User: The target is a leucine-rich repeat domain-containing protein from Emiliania huxleyi.

Target sequence: MFRYFFGPEKPPPPPIDPKPWDGNHRLVEVPDGTTHIPRVAFYSKACLQEVTLPSSLVYVGSSSFANCSGLRSITIPDGCSVGKYAFQHCDIRSIVLPAGLKEIRSGTFCGCYRLRKIRLPASLERIQQSAFLWCHDLNHIRLPDGLISIGRSAFAYNNKL

Starting binder: MSKEIYEVKFTFDVDGIEVEVTLKYTVYVTGSDIKKGFDQIVKAFEELEKNGEKVTDEHFDEVADKFMELLEEVFGPNVISDEDAEKLQ

Predicted structure:
Amino acid sequence: MFRYFFGPEKPPPPPIDPKPWDGNHRLVEVPDGTTHIPRVAFYSKACLQEVTLPSSLVYVGSSSFANCSGLRSITIPDGCSVGKYAFQHCDIRSIVLPAGLKEIRSGTFCGCYRLRKIRLPASLERIQQSAFLWCHDLNHIRLPDGLISIGRSAFAYNNKL
Amino acid sequence: MSKEIYEVKFTFDVDGIEVEVTLKYTVYVTGSDIKKGFDQIVKAFEELEKNGEKVTDEHFDEVADKFMELLEEVFGPNVISDEDAEKLQ
């Protein structure tokens, strides 16, 4: 009984414990060893105020924190990529982006009405479509020297910029 | 805000995956209105996955792209925060 098969994709091991996104908690600490936050994982978690992301994290899934209306700040670990619309319509006031990030994907901060400033990492090459669409309070942004492209409407309707 | 409520329906087709979104709004489109529209996309994909349909994260993202692009094109200057909408009463 020692046979096993390698397929094109290995199935992930089944979760043993409840996922950090299975509740409606004010404070969440994502366990060490977590590598991916799946699509829509924390979608619309209005009670969520603080999230601690582990250094093992390599991907924040698309729309995973979308409409987290109580989430004011978050630190994305180095080496982690961020999916489209990940923080759309959050009340984010402060965010720390990972060193080495190459792109801010479509709509990542779309509708972050209270985002006033954001530090773009020096490695950044692309700001995709609508990335900062409707960031009404955004009043300062320094574009890094290596920036290759800015997508359609990436800074549209930023009334204070 | 005006008490008159408008309704518009959008249909998005991505690789044969069809998603319909109904947006309700007043003179302005608020963050809450957009959330209610986006909820419909999330729910549609949950139902497709539950029914065993072959949908991917890329399909979801493409529908989300089309939705946000449409909102910007149609309502762009009239999108406001819920807080600011309350100030306009």

Expert: Every structure and binding effect discussed here is a computed prediction, not a measurement.

User: Would E49→D/D61→K likely compromise the binder's hold on the target?

Expert: Yes, likely severely. In the starting design, E49 forms a salt bridge with target R39, while D61 hydrogen-bonds to target S62 and lies against K84. The variant has no reliable modelled placement. Aspartate shortens the reach toward R39 and lysine puts a positive charge beside K84, so either could be responsible.

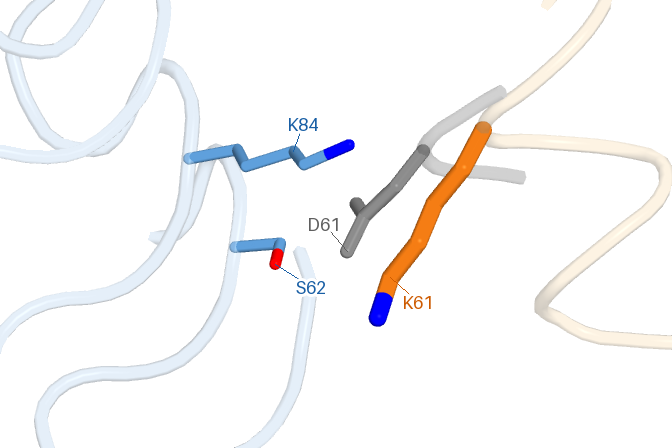
D61→K near target S62 and K84, with the old side chain gray, the new one orange and target residues blue. The close-ups each come from a single predicted structure, whose polar contacts are dashed; a bond that most other predictions lack is treated as absent in the text.

User: Does K35→E/K43→E give better affinity than the starting design has?

Expert: No, poorer predicted affinity. In the first helix, E35 keeps the lysine's hydrogen bond to target S44 and its packing against N67. Binder position 43 makes no lasting contact either way, so the contacts leave the decline unexplained.

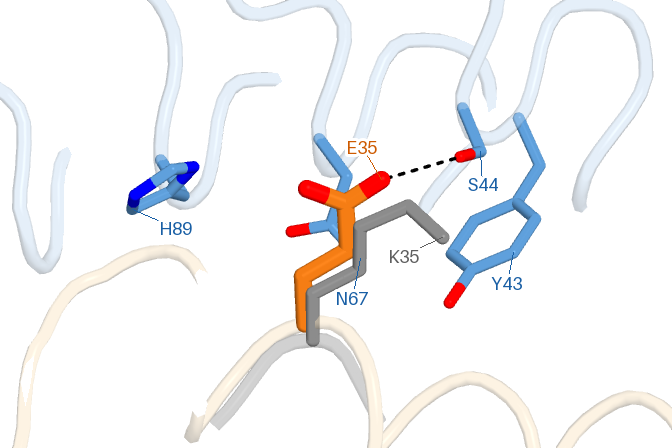
K35→E with target Y43, S44, N67 and H89.

User: Would K35→E/D39→N/M68→Y be a gain or a loss for binding?

Expert: A predicted gain, making this the running best. In the second helix, M68 touches only target Y85, whereas tyrosine also reaches Q88, H89, C110 and W134 and hydrogen-bonds to Q88. E35 retains the old contacts, and N39 keeps a hydrogen bond to target Y43 but stops packing against it. A large ring with a polar tip plausibly suits the aromatic and polar patch around position 68, though no substitution is isolated.

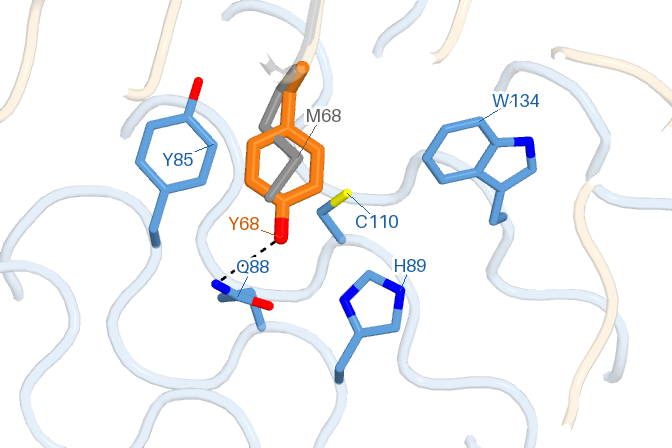
M68→Y with target Y85, Q88, H89, C110 and W134.

User: Would V42→M/D65→M likely loosen the hold?

Expert: Yes, it probably would. M42 rests on target V40 and Y43 just as valine does. M65 still touches target Y85 but gives up the aspartate's hydrogen bond to it and the salt bridge with K84. Losing those polar links is the likelier cause.

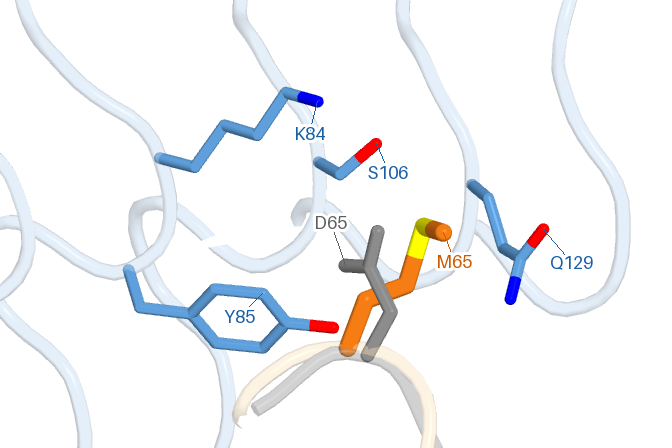
D65→M with target K84, Y85, S106 and Q129.

User: Does G31→L/G76→S improve on the affinity of the running best?

Expert: No, predicted affinity is much poorer. G31 only grazes the target, while leucine presses against its Y113 and W134. In the binder's loop, S76 trades glycine's backbone hydrogen bond to target W134 for contacts with Y157. Binder E35 also loses its bond to target S44. The added bulk may shift the fit, or the loop may need glycine's flexibility.

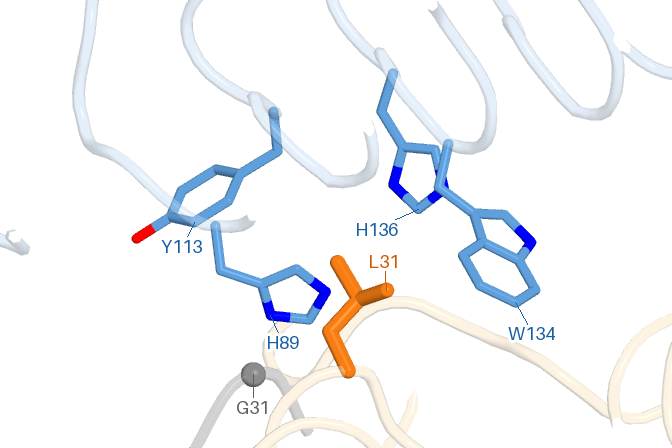
G31→L with target H89, Y113, W134 and H136.

User: Is G31→S/G37→A a gain or a loss?

Expert: A computed gain, and the new running best. Like glycine, S31 only brushes target N67, H89 and Y113, and A37 has no steady contact. Nearby, binder E35 and F38 gain contacts with target Y43, although a few others lapse. Replacing two glycines may steady the first helix, but that is an inference.

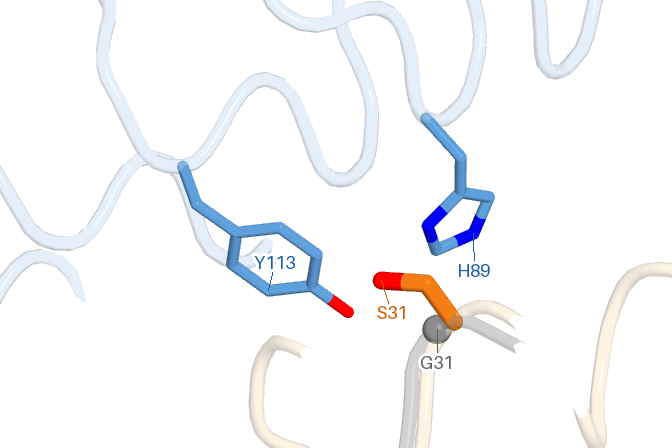
G31→S with target H89 and Y113.

User: Would V42→L/D84→P likely weaken the hold?

Expert: Yes, a weaker hold is predicted. L42 keeps target Y43 but loses V40, and binder E35 and N39 lose backbone hydrogen bonds to Y43. Position 84 has no steady contact in either design, though proline could disturb the third helix, where it sits.

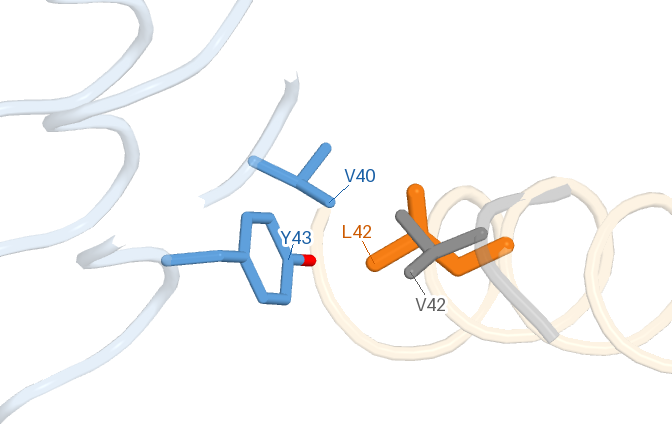
V42→L with target V40 and Y43.

User: Does D65→Y/E72→D/P77→I raise affinity?

Expert: No, computed affinity falls sharply. Y65 abandons target K84 and Y85 for Q129. The shorter D72 loses its salt bridge with target R152 and its packing on W134 and Y157, though it hydrogen-bonds to Y157. I77 touches that tyrosine as proline does. Losing two charge pairs along the second helix probably matters most.

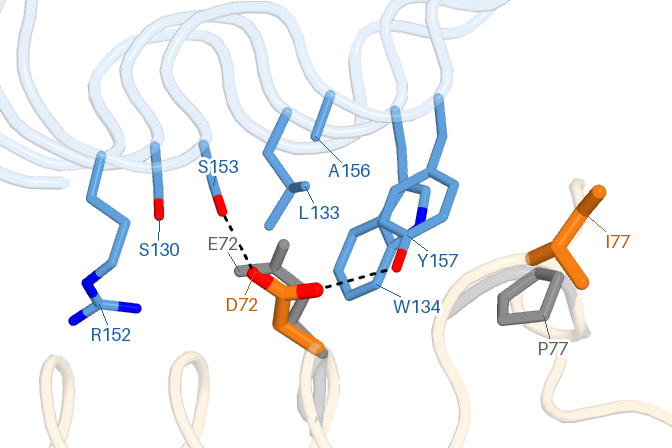
E72→D and P77→I with target L133, W134, R152, S153 and Y157.

User: Would binding gain or lose from D57→F/S81→D?

Expert: It is predicted to lose heavily. In the running best, D57 pairs with target R39 and S81 sits against target Y113. The variant cannot be placed with confidence, so its contacts are unknown. Phenylalanine cannot form that salt bridge, but the new charge at 81 may also contribute.

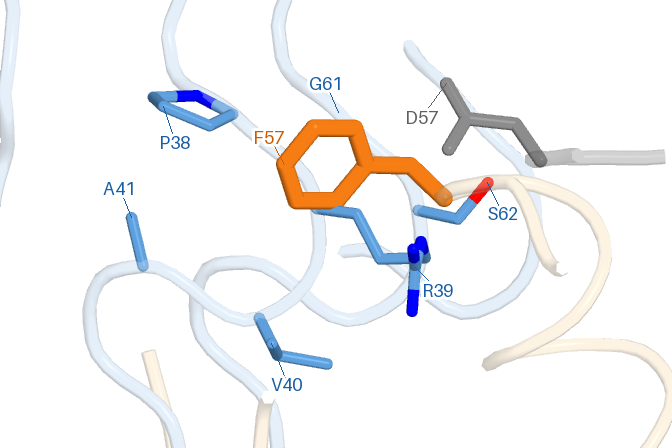
D57→F, laid onto the earlier design's pose, with target R39, V40 and S62.

User: Would F60→D/V79→Y/D84→E likely compromise the hold?

Expert: Yes, likely by a wide margin. F60 covers target R39, V40, S62 and S63, while aspartate keeps only R39, forming a salt bridge. Y79 extends from target W134 to H89 and H136, and E84 gains a hydrogen bond to H136. The new contacts may fail to make up for the ring's broad coverage.

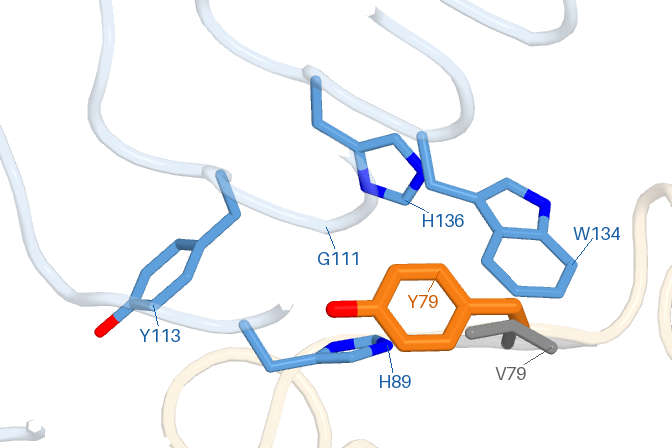
V79→Y with target H89, Y113, W134 and H136.

User: Does E49→T/E72→D give better affinity than the running best has?

Expert: No, far poorer predicted affinity. T49 loses the salt bridge and hardly reaches target R39. D72 keeps its pairing with target R152 this time, but again stops packing on W134 and Y157. Both positions seem to benefit from glutamate's length.

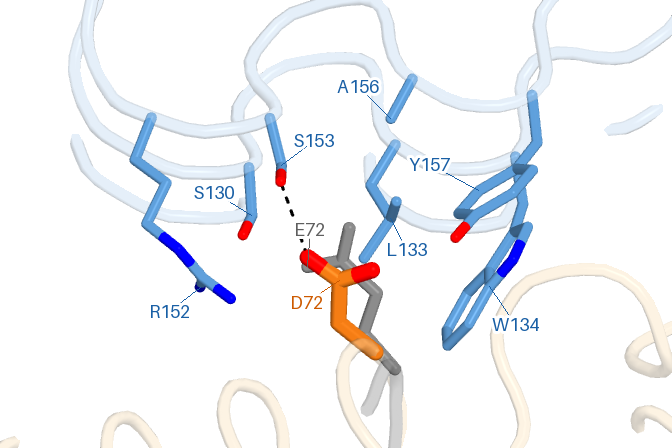
E72→D with target L133, W134, R152, S153 and Y157.

User: Would E35→D/N39→K be a gain or a loss?

Expert: Neither, by prediction, so the running best stands. D35 preserves the hydrogen bonds to target Y43 and S44 and the packing on N67. K39 keeps asparagine's backbone hydrogen bond and packing with Y43. Backbone bonds need no particular side chain, which may explain the tolerance.

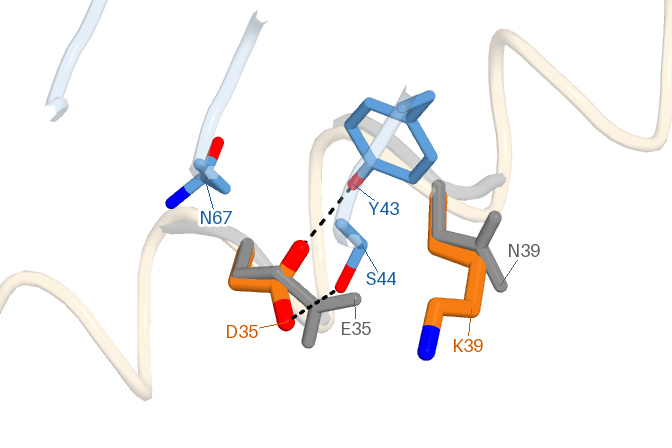
E35→D and N39→K with target Y43, S44 and N67.

User: Would D65→S/L71→F likely loosen the hold?

Expert: Yes, probably a great deal. D65 engages target K84 and Y85, and L71 leans on target W134, but the variant finds no dependable modelled position. Serine removes the charge facing K84, and phenylalanine might crowd the tryptophan.

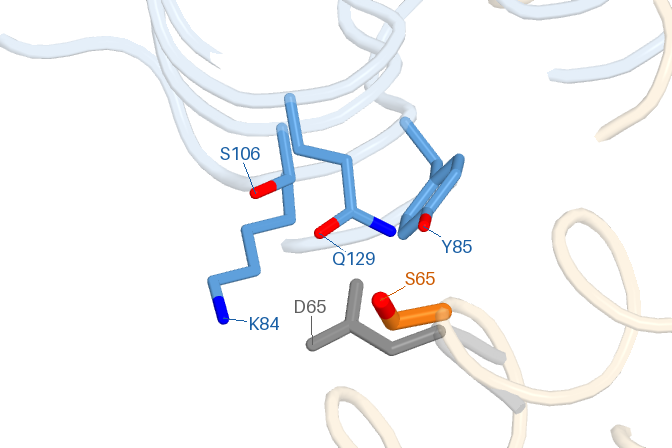
D65→S, laid onto the earlier design's pose, with target K84, Y85, S106 and Q129.

User: Does I5→L/V42→I/E83→K improve affinity?

Expert: No, predicted affinity is about equal, and the variant is not kept. Position 5 makes no steady contact, and I42 preserves the packing on target V40 and Y43. K83 swaps a salt bridge with target R114 for one with D91, while sitting near target R72, R93 and R114. The new pairing may offset that repulsion.

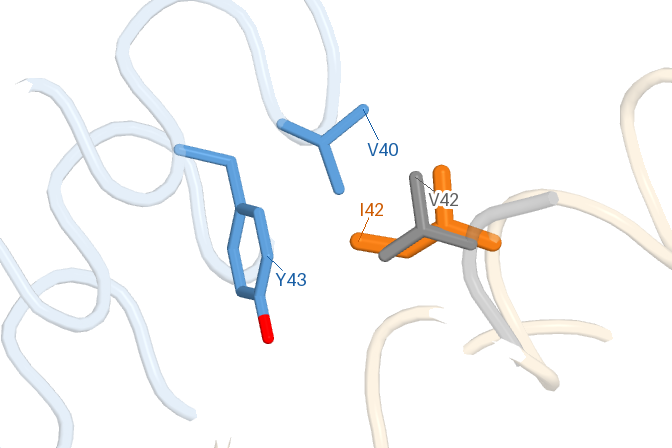
V42→I with target V40 and Y43.

User: Is E72→I/I80→V a gain or a loss for binding?

Expert: A modelled loss. I72 still packs on target L133 and W134, but loses Y157, the salt bridge with R152 and the hydrogen bond to S153. V80 loses a backbone hydrogen bond to target Y113. Nonpolar packing alone appears to do only part of glutamate's job, though either substitution could contribute.

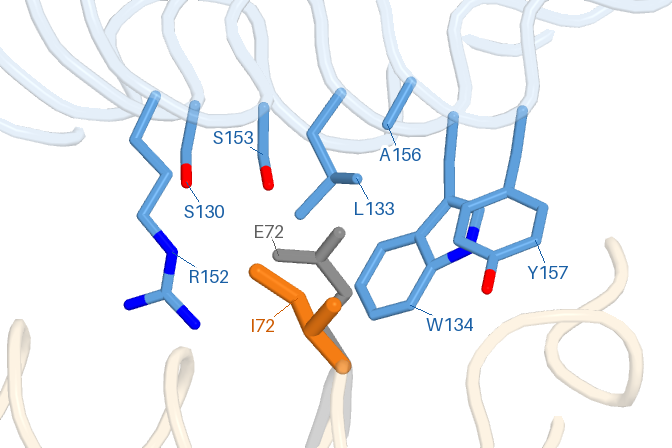
E72→I with target L133, W134, R152, S153 and Y157.

User: Would F10→W/D13→E likely compromise the hold?

Expert: Unlikely; the hold would probably tighten, and this becomes the running best. Both positions lie in the binder's first strand, without steady target contact before or after. Binder E35 gains packing on target Y43, but the contacts do not really explain the improvement. An effect through the binder's own fold is possible.

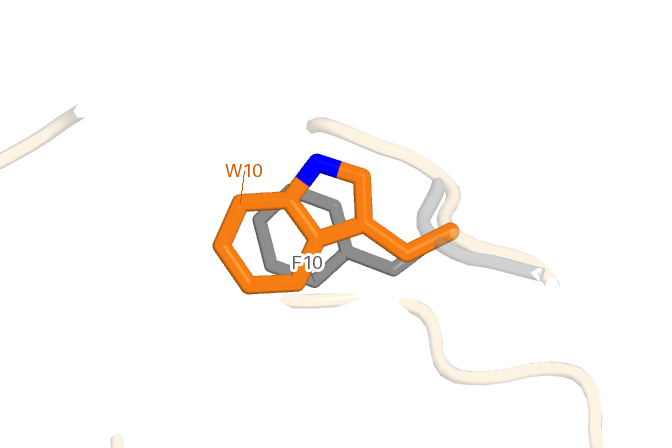
F10→W, with no target residue close enough to be drawn.

User: Does V42→L/E72→D give better affinity?

Expert: No, poorer computed affinity. L42 touches both target V40 and Y43, as valine does, yet binder E35 loses packing on Y43 and S44. D72 keeps target L133 and S153 but lets go of W134, Y157 and R152. Every variant with D72 loses that aromatic packing, which suggests insufficient reach, although the substitution never appears alone.

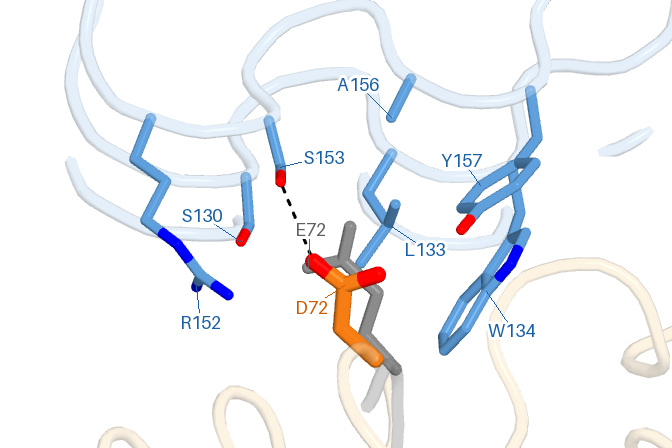
E72→D with target L133, W134, R152, S153 and Y157.

User: Would Y6→K/V63→L be a gain or a loss?

Expert: Neither is predicted, so the running best stays. Position 6 in the first strand and position 63 in the second helix make no lasting target contact with either side chain. Elsewhere, binder F45 picks up target R39 while binder F38 leaves target Q88, possibly an even trade.

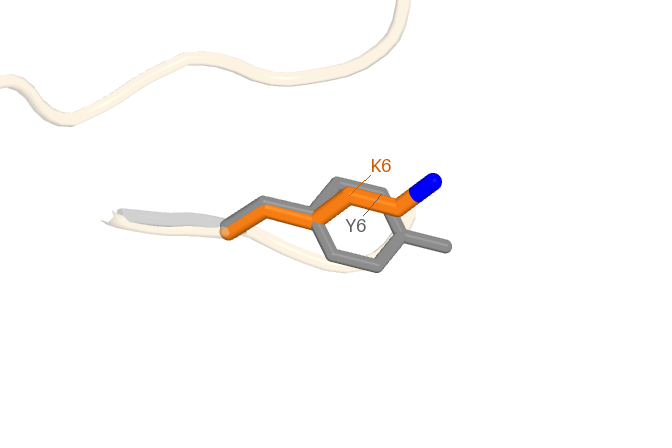
Y6→K, with no target residue close enough to be drawn.

User: Which design is best overall?

Expert: The one carrying F10→W/D13→E/G31→S/K35→E/G37→A/D39→N/M68→Y. It is predicted to bind far better than the starting design, with a confidently modelled interface.

Final binder: MSKEIYEVKWTFEVDGIEVEVTLKYTVYVTSSDIEKAFNQIVKAFEELEKNGEKVTDEHFDEVADKFYELLEEVFGPNVISDEDAEKLQ

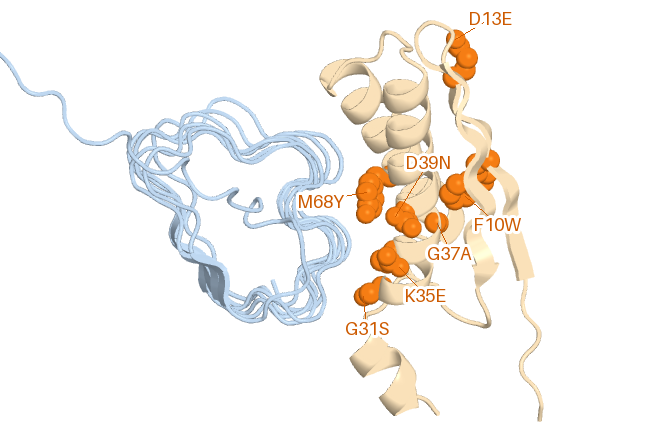
The final complex, with the target pale blue, the binder pale orange and side chains that differ from the start as orange spheres.

User: What does this target want from a binder?

Expert: The predictions favor acidic side chains facing the target's positive charges: binder E49 and D57 at R39, D61 and D65 by K84, and E69 and E72 at R152. Glutamate looks particularly suited to 72, where it also packs on target L133, W134 and Y157. Binder E83 and D84 pair with target R114, though 83 appears more forgiving.

Between these charges, they favor aromatic coverage: binder F38 on target Y43, F60 over R39, V40, S62 and S63, and Y68 across the patch from Y85 to W134. A compact, branched valine or isoleucine suits 42, while 35 and 39 tolerate some polar alternatives. The best design also has small S31 and A37 in its first helix, and loop residues G76 and I80 making backbone hydrogen bonds to target W134 and Y113.

The predictions argue against shortening or neutralizing the acids at 49, 57, 65 and 72, reversing the charge at 61, removing the ring at 60, or pairing bulk at 31 with the loss of G76. Since every variant combines substitutions, these preferences for individual positions remain inferences.